The starting design was an antibody Fv directed at a putative RNA-binding protein from Kribbella, YcfA, of the HicA-like mRNA interferase family. All structures and binding outcomes described here were predicted by computer, not measured.

Target sequence: MICRLCCLVTRLTLVKAREVIRAIQRAGGTQTRQVGSHRRFRVDYTRPDGSPGIVFTTVPDHGGDIPIGTLASIEKALEPALGKGWLRG

Starting design, with each chain numbered sequentially: VH: EVQLLESGPELVRLGASVKVSCKASGYYFTDYALYWVKQSHGKSLEWIGYIITFSGKASYNQKFKGKATLTVDKSSSTAFMHLNSLTSEDSAVYYCARFDRDDTSGEVEAYWGQGTSVTVSS VL: DIVMTQAAPSVPVTPGESVSISCRSSKSLLNKNGKNGLYWFLQRPGQSPQLLIYRASNRASGVPDRFSGSGSGTAFTLRISKVEAEDVGVYYCMQHYEPPRTFGGGTKLDVK

Structure prediction before any mutation:
């Protein structure tokens, strides 16, 4: 499966909040609540043992580029549902 | 502090129905699934099923399909279990529970309601 | 369904002694990641169950270090060192390797 952000990252382009939010939503994530510029998302999945899994992340949506460290945190938070490298490859 | 407060004891007639409630507090109700467990007197525990509180979607142990129905009311942070067509075999203590697994750290925590005794009489 | 067996329905013990409680499963609980889907609970008289051990050997938050779990695959042991009066109750093993989750029949710790 091709990473949703791979084309953007291969150019060393900074990443906007709307692009990350779109990637989360296309992957099945749903916004739960927002505090100021920070939007919280959940992704539901089924674990291999059949139990329900839920992961959360927060995306700062204040119009600027998302810092690299924040992007890494978002990717790692959702890995259990979406797989390693789902965001950046 | 996470708390799950179940409704009080029920004495119900054979063939009737009963609805047990589980009111959650101390956390965001929709962030966690809730589970239901049956314990017949002097016996081990049996898994009934769980409900995804955010969506209202439930999943059942096959043994309890048709017997139990799980629902939620998000506005009151309350989960419900409805048992129909009661028989003496339905007499038990019923627990609601929250079982957390942190998928990053692997830590597991469990929180249990105090239990609701259901007694089915003829 | 996976059958969980606790062969001893009760175990007498004197305070200060150590005790082991055994649990067997009808199927290996060891997953592809090397983790066992085996859990231990304590139910004290008149109380709800309390999680003691998750994934065979990890103590849950707030559980004293005199409780330890061991074993893998189909055979598991809960050890309680230096038993205290408050340890009285019924100990259950449970598998969460595949649905439905299933419990053992319980082992009562009879503290004398």

The Fv sat on the target's strands and the loop containing Pro48 and Asp49. Heavy-chain Asp31 formed salt bridges with target Arg33 and Arg40, while heavy-chain Tyr35, Tyr50 and Ile52 gathered around target Pro52. Heavy-chain Arg101 and Asp103 paired with target Asp49 and Arg47, respectively, and light-chain CDR3 lay against the loop.

The first mutant, light-chain R101Q, replaced a CDR3 arginine that only grazed target Ser51. The Fv bearing it was predicted to bind better than the starting design, and became the template, the best design so far, on which further replacements were made. Gln101 held no steady contact, so the benefit may have come from removing a long, unpaired cation near an arginine-rich target.

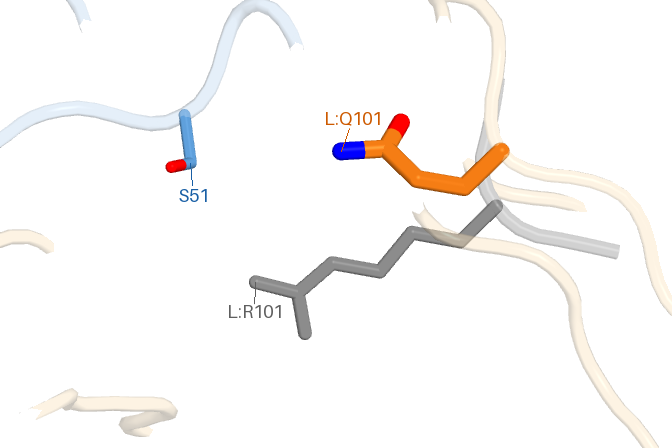
Light-chain R101Q beside target Ser51, with the old side chain gray, the new one orange and target residues blue. Only one of the repeated predictions is pictured each time, with dashes for its possible hydrogen bonds; the text counts only contacts that most of the models share.

Light-chain H96S changed a CDR3 histidine that now rested on target Ser51. The model indicated improved binding, and the replacement was kept. Ser96 hydrogen-bonded to target Asp49, light-chain Gln101 reached that residue's backbone, and heavy-chain Phe54 gained packing on target Thr32. A small hydroxyl side chain probably let the loop settle closer.

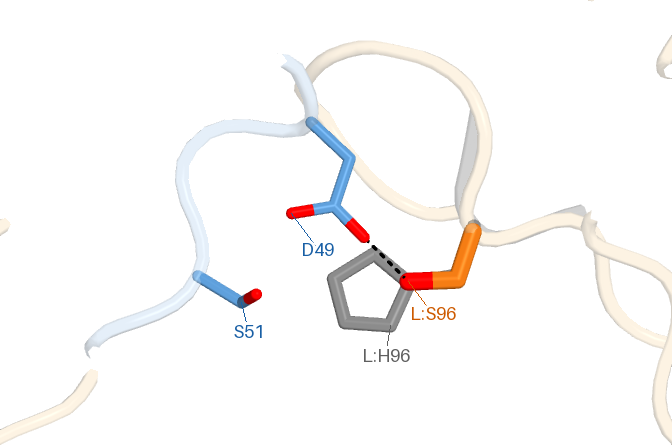
Light-chain H96S with target Asp49 and Ser51.

Heavy-chain Y32H/T104R came together with light-chain N33D/Y97L. Tyr32 had brushed target Ile54, Thr104 target Pro80, and Tyr97 target Pro48 and Asp49; Asn33 had no lasting contact. Carrying all four, the Fv formed a stronger predicted interaction and became the template. Only Arg104 made new contacts, lying against target Lys76 and Pro80. Its long side chain may pack well enough to offset the like charge of the lysine, but no replacement can be credited individually.

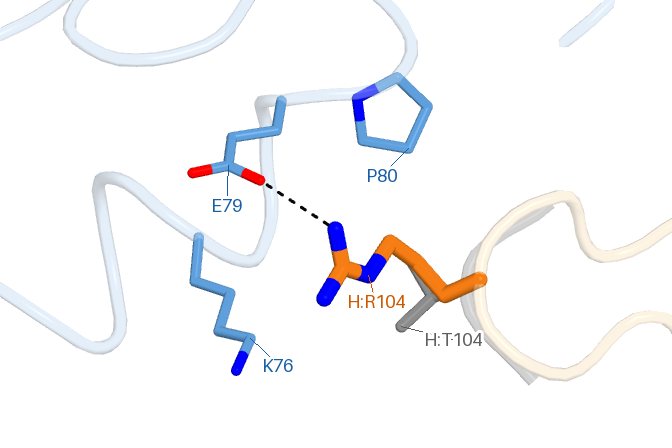
Heavy-chain T104R with target Lys76, Glu79 and Pro80.

Heavy-chain D31G removed the CDR1 carboxylate that bridged target Arg33 and Arg40 and lay against Phe56. In the model, this left the Fv far worse at binding. Glycine merely skimmed target Arg42 and Ile54, and heavy-chain Tyr28 and Arg104 lost their packing on target Arg33 and Pro80. The aspartate apparently anchored more than its immediate surroundings.

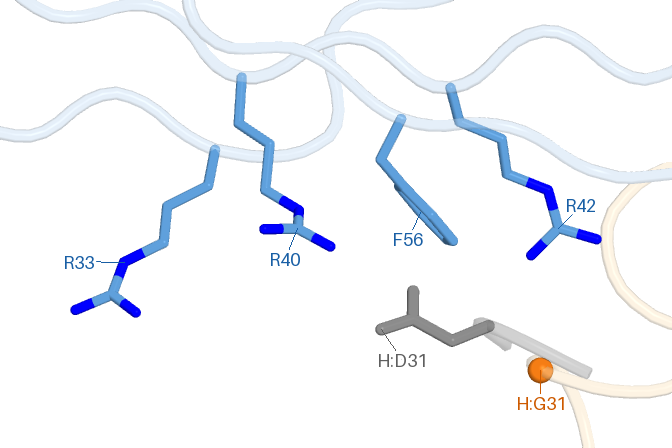
Heavy-chain D31G with target Arg33, Arg40, Arg42 and Phe56.

Heavy-chain Y35K exchanged a CDR1 ring that leaned on target Pro52. Relative to the template, it weakened the predicted association. Lysine found no stable partner, and heavy-chain Tyr50 lost a hydrogen bond to the backbone of target Gly50. A flexible, charged side chain was probably a poor substitute for an aromatic face against proline.

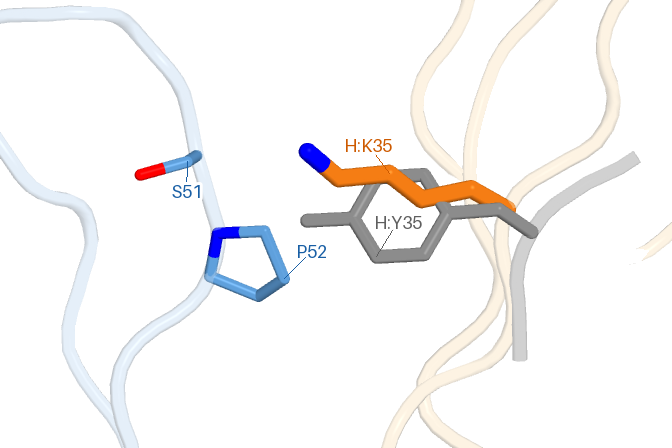
Heavy-chain Y35K with target Ser51 and Pro52.

The next mutant joined heavy-chain T30V/D31E to light-chain P99R/Q101P. Thr30 had bonded through its backbone to target Arg42, and Asp31 had held the arginine pair; Pro99 had lain on target Asp49 and Gly50, and Gln101 had bonded to the Asp49 backbone. This Fv was predicted to bind far worse than the template. Val30 and Glu31 preserved their contacts, but Arg99 scarcely reached the loop, Pro101 let go, and heavy-chain Phe54 left target Thr32. That points toward the light chain, although a cost from the heavy-chain replacements cannot be excluded.

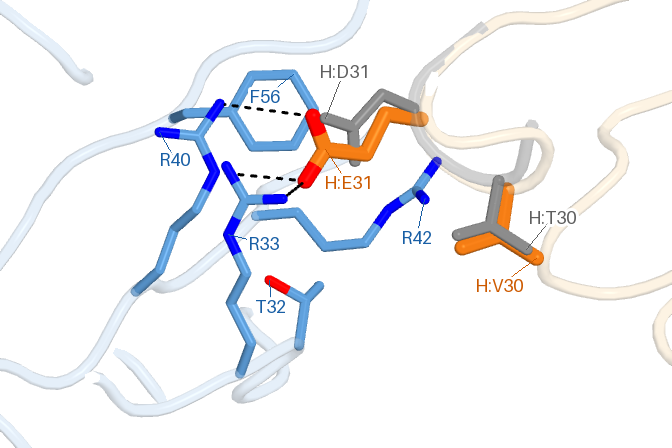
Heavy-chain D31E/T30V with target Thr32, Arg33, Arg40, Arg42 and Phe56.

Heavy-chain A110S altered a CDR3 residue with no steady target contact. The model returned essentially unaltered binding, and the template stayed. The added hydroxyl likewise found no partner on the target.

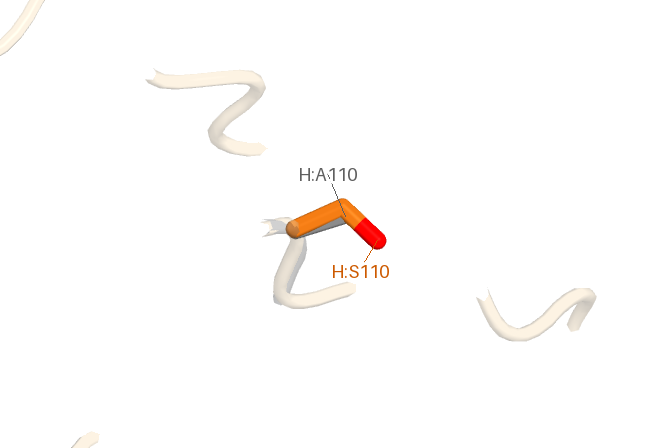
Heavy-chain A110S, with no target residue near enough to draw.

Heavy-chain A58T enlarged a CDR2 residue that also lacked a steady contact. The computed interaction roughly matched the template's, and the replacement was not kept. Threonine presumably remained too distant to matter.

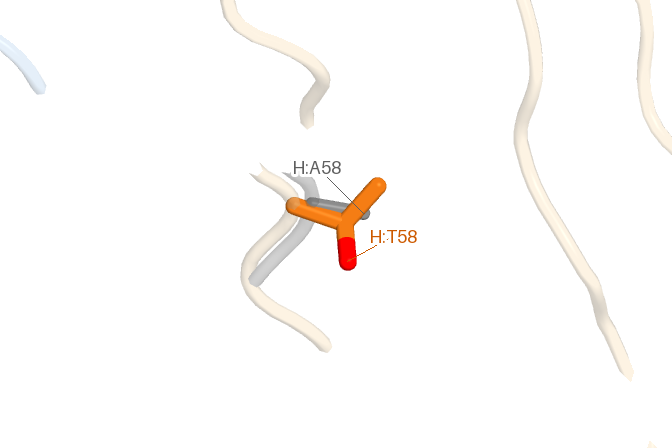
Heavy-chain A58T, with no target residue within drawing range.

Heavy-chain D31W/R101W/D103A/R104D replaced four charged residues. Asp31 had paired with target Arg33 and Arg40, Arg101 with Asp49, and Asp103 with Arg47, while Arg104 had rested on Lys76 and Pro80. The mutant appeared far worse at binding in the model. It could not be placed reliably on the target, so its contacts cannot be interpreted. Losing the salt bridges together is a plausible cause.

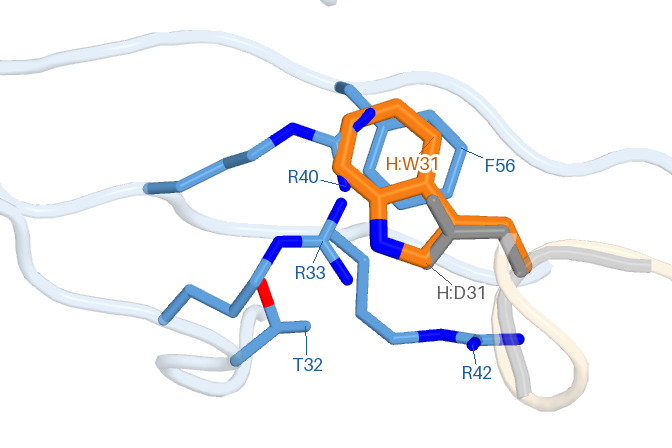
Heavy-chain D31W, overlaid on the template's pose, with target Thr32, Arg33, Arg40, Arg42 and Phe56.

Light-chain E98R reversed a CDR3 charge at the fringe of target Asp49. It did not appreciably alter the predicted association, and the template remained. Arginine stayed just as peripheral, and light-chain Pro99 lost its packing on target Gly50. An opposite charge nearby seemed to offer little without an actual salt bridge.

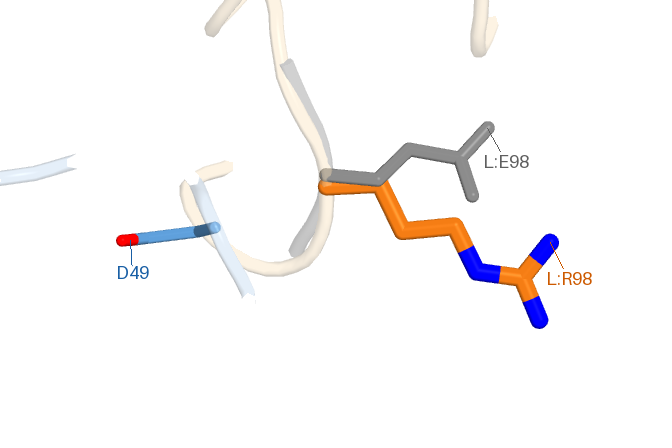
Light-chain E98R beside target Asp49.

Heavy-chain Y28W enlarged the CDR1 ring lying against target Arg33. This Fv was expected to bind about as well as the template and was not carried forward. Tryptophan packed on the same arginine, suggesting that either ring supplied enough surface.

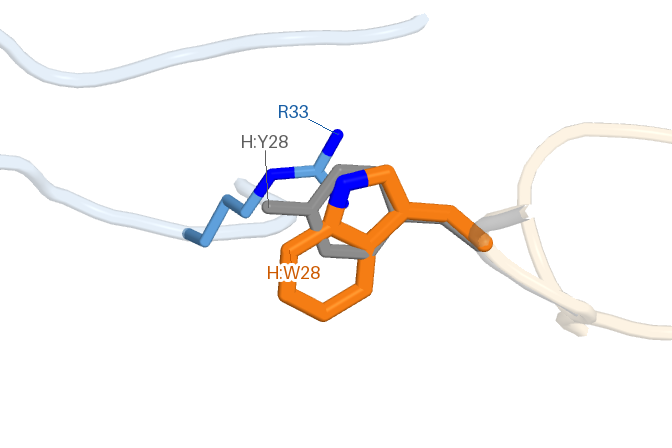
Heavy-chain Y28W with target Arg33.

Heavy-chain Y50W replaced a CDR2 tyrosine that hydrogen-bonded to the backbone of target Gly50 and covered Ser51 and Pro52. Modelled binding was little changed, so tyrosine stayed. Tryptophan lost the hydrogen bond but spread over all three residues, while light-chain Pro99 came off Gly50. Broader packing may have balanced those losses.

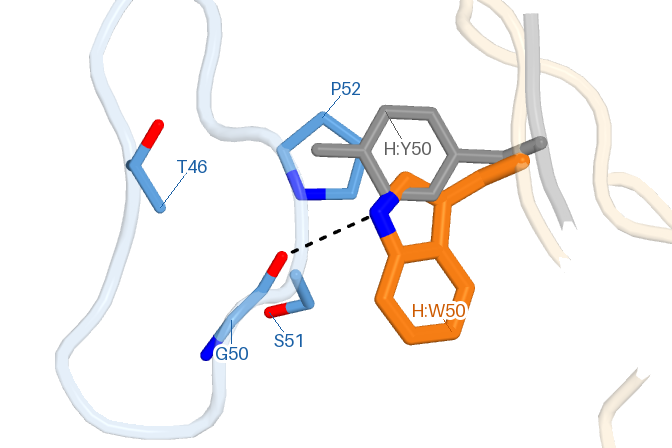
Heavy-chain Y50W with target Thr46, Gly50, Ser51 and Pro52.

Heavy-chain Y28W/I52R/R101W was combined with light-chain S96N. Tyr28 had touched target Arg33 and Ile52 target Pro52; Arg101 had engaged target Arg47, Asp49 and Ser51, and Ser96 had bonded to Asp49. The mutant formed a weaker predicted interaction than the template. Trp28 and Asn96 kept their contacts, and Arg52 added hydrogen bonds to target Thr46 and the Tyr45 backbone. Trp101, however, made only glancing contact, and heavy-chain Phe54 and Asp103 lost some packing. Losing the Arg101 network probably outweighed the new bonds, though that replacement was never tested alone.

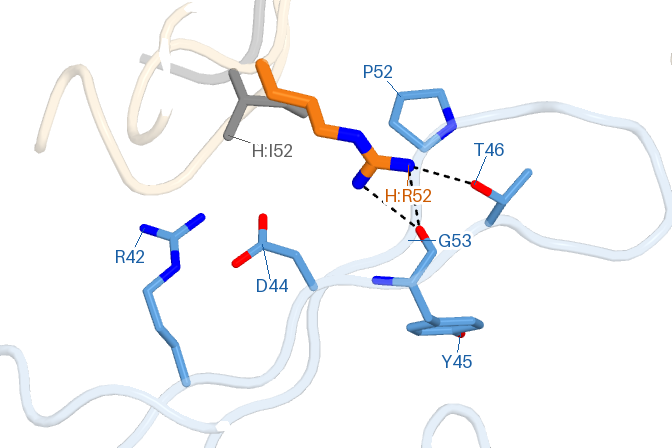
Heavy-chain I52R with target Arg42, Asp44, Tyr45, Thr46, Pro52 and Gly53.

In heavy-chain D31L/A33S/D103E/R104D, the outgoing Asp31 had held the target's arginine pair, Ala33 had touched target Pro52, Asp103 had engaged Tyr45, Arg47 and Pro80, and Arg104 had lain on Lys76 and Pro80. The model left this mutant far worse at binding. Ser33 still met Pro52, and Glu103 kept the polar bonds while packing on target Val55. Leu31 formed no salt bridges, and Asp104 made no lasting contact despite the nearby lysine. Given the glycine result, losing Asp31 was probably a major cause.

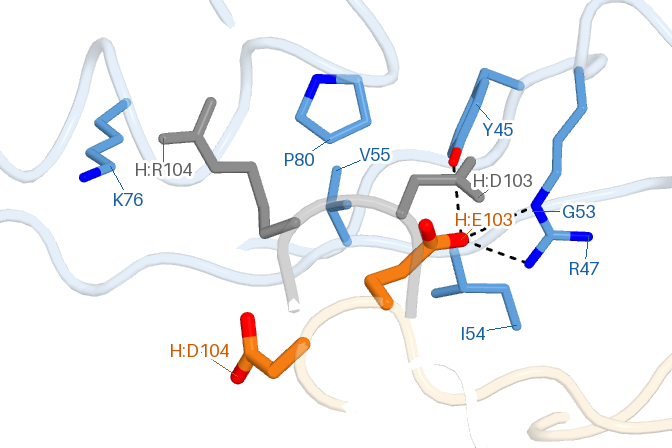
Heavy-chain D103E/R104D with target Tyr45, Arg47, Gly53, Ile54, Val55, Lys76 and Pro80.

Heavy-chain Y28F/I52T/F54L was paired with light-chain L97I. Tyr28 had rested on target Arg33, Ile52 on Pro52, and Phe54 across Thr30, Thr32 and Arg42, while Leu97 had grazed the loop. Relative to the template, the set weakened the predicted association. Phe28 and Ile97 behaved like their predecessors, but Thr52 made only faint contacts and Leu54 retained just target Arg42. Reduced nonpolar coverage by heavy-chain CDR2 is the likeliest explanation.

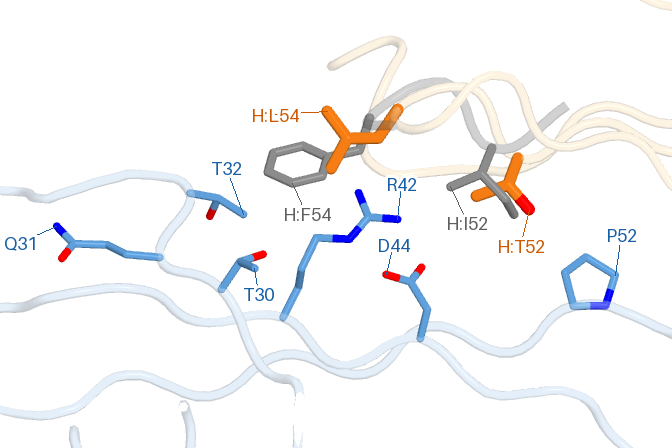
Heavy-chain F54L/I52T with target Thr30, Gln31, Thr32, Arg42, Asp44 and Pro52.

The best design was therefore the third mutant, carrying heavy-chain Y32H/T104R and light-chain N33D/H96S/Y97L/R101Q. It was predicted to bind far better than the starting design, with a confidently modelled interface.

Final design: VH: EVQLLESGPELVRLGASVKVSCKASGYYFTDHALYWVKQSHGKSLEWIGYIITFSGKASYNQKFKGKATLTVDKSSSTAFMHLNSLTSEDSAVYYCARFDRDDRSGEVEAYWGQGTSVTVSS VL: DIVMTQAAPSVPVTPGESVSISCRSSKSLLNKDGKNGLYWFLQRPGQSPQLLIYRASNRASGVPDRFSGSGSGTAFTLRISKVEAEDVGVYYCMQSLEPPQTFGGGTKLDVK

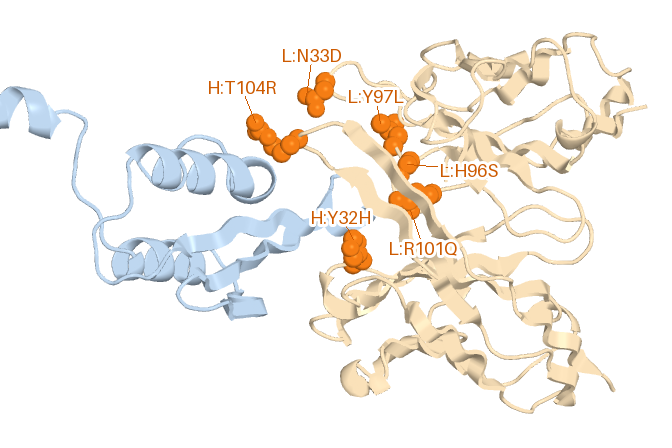
The final complex, with the target pale blue, the Fv pale orange and side chains differing from the start shown as orange spheres.

For this target, the predictions favored an aspartate at heavy-chain 31 facing target Arg33 and Arg40, with an aromatic ring at heavy-chain 28. At the target's Arg47 and Asp49, they favored complementary charges from heavy-chain Asp103 and Arg101, supported by neutral hydrogen-bond donors at light-chain 96 and 101 and by light-chain Pro99. Target Pro52 suited aromatic or nonpolar residues at heavy-chain 35, 50 and 52, and the neighboring strands suited the broad ring of heavy-chain Phe54. Heavy-chain Arg104 added packing on the target's helix, though its separate contribution remained uncertain.

The predictions argued against removing the acid at heavy-chain 31 or putting lysine at heavy-chain 35. Less directly, they disfavored smaller side chains at heavy-chain 52 and 54, and bulky rings in place of salt bridges. Enlarging rings that already packed well, or changing residues out of the target's reach, brought no clear predicted gain.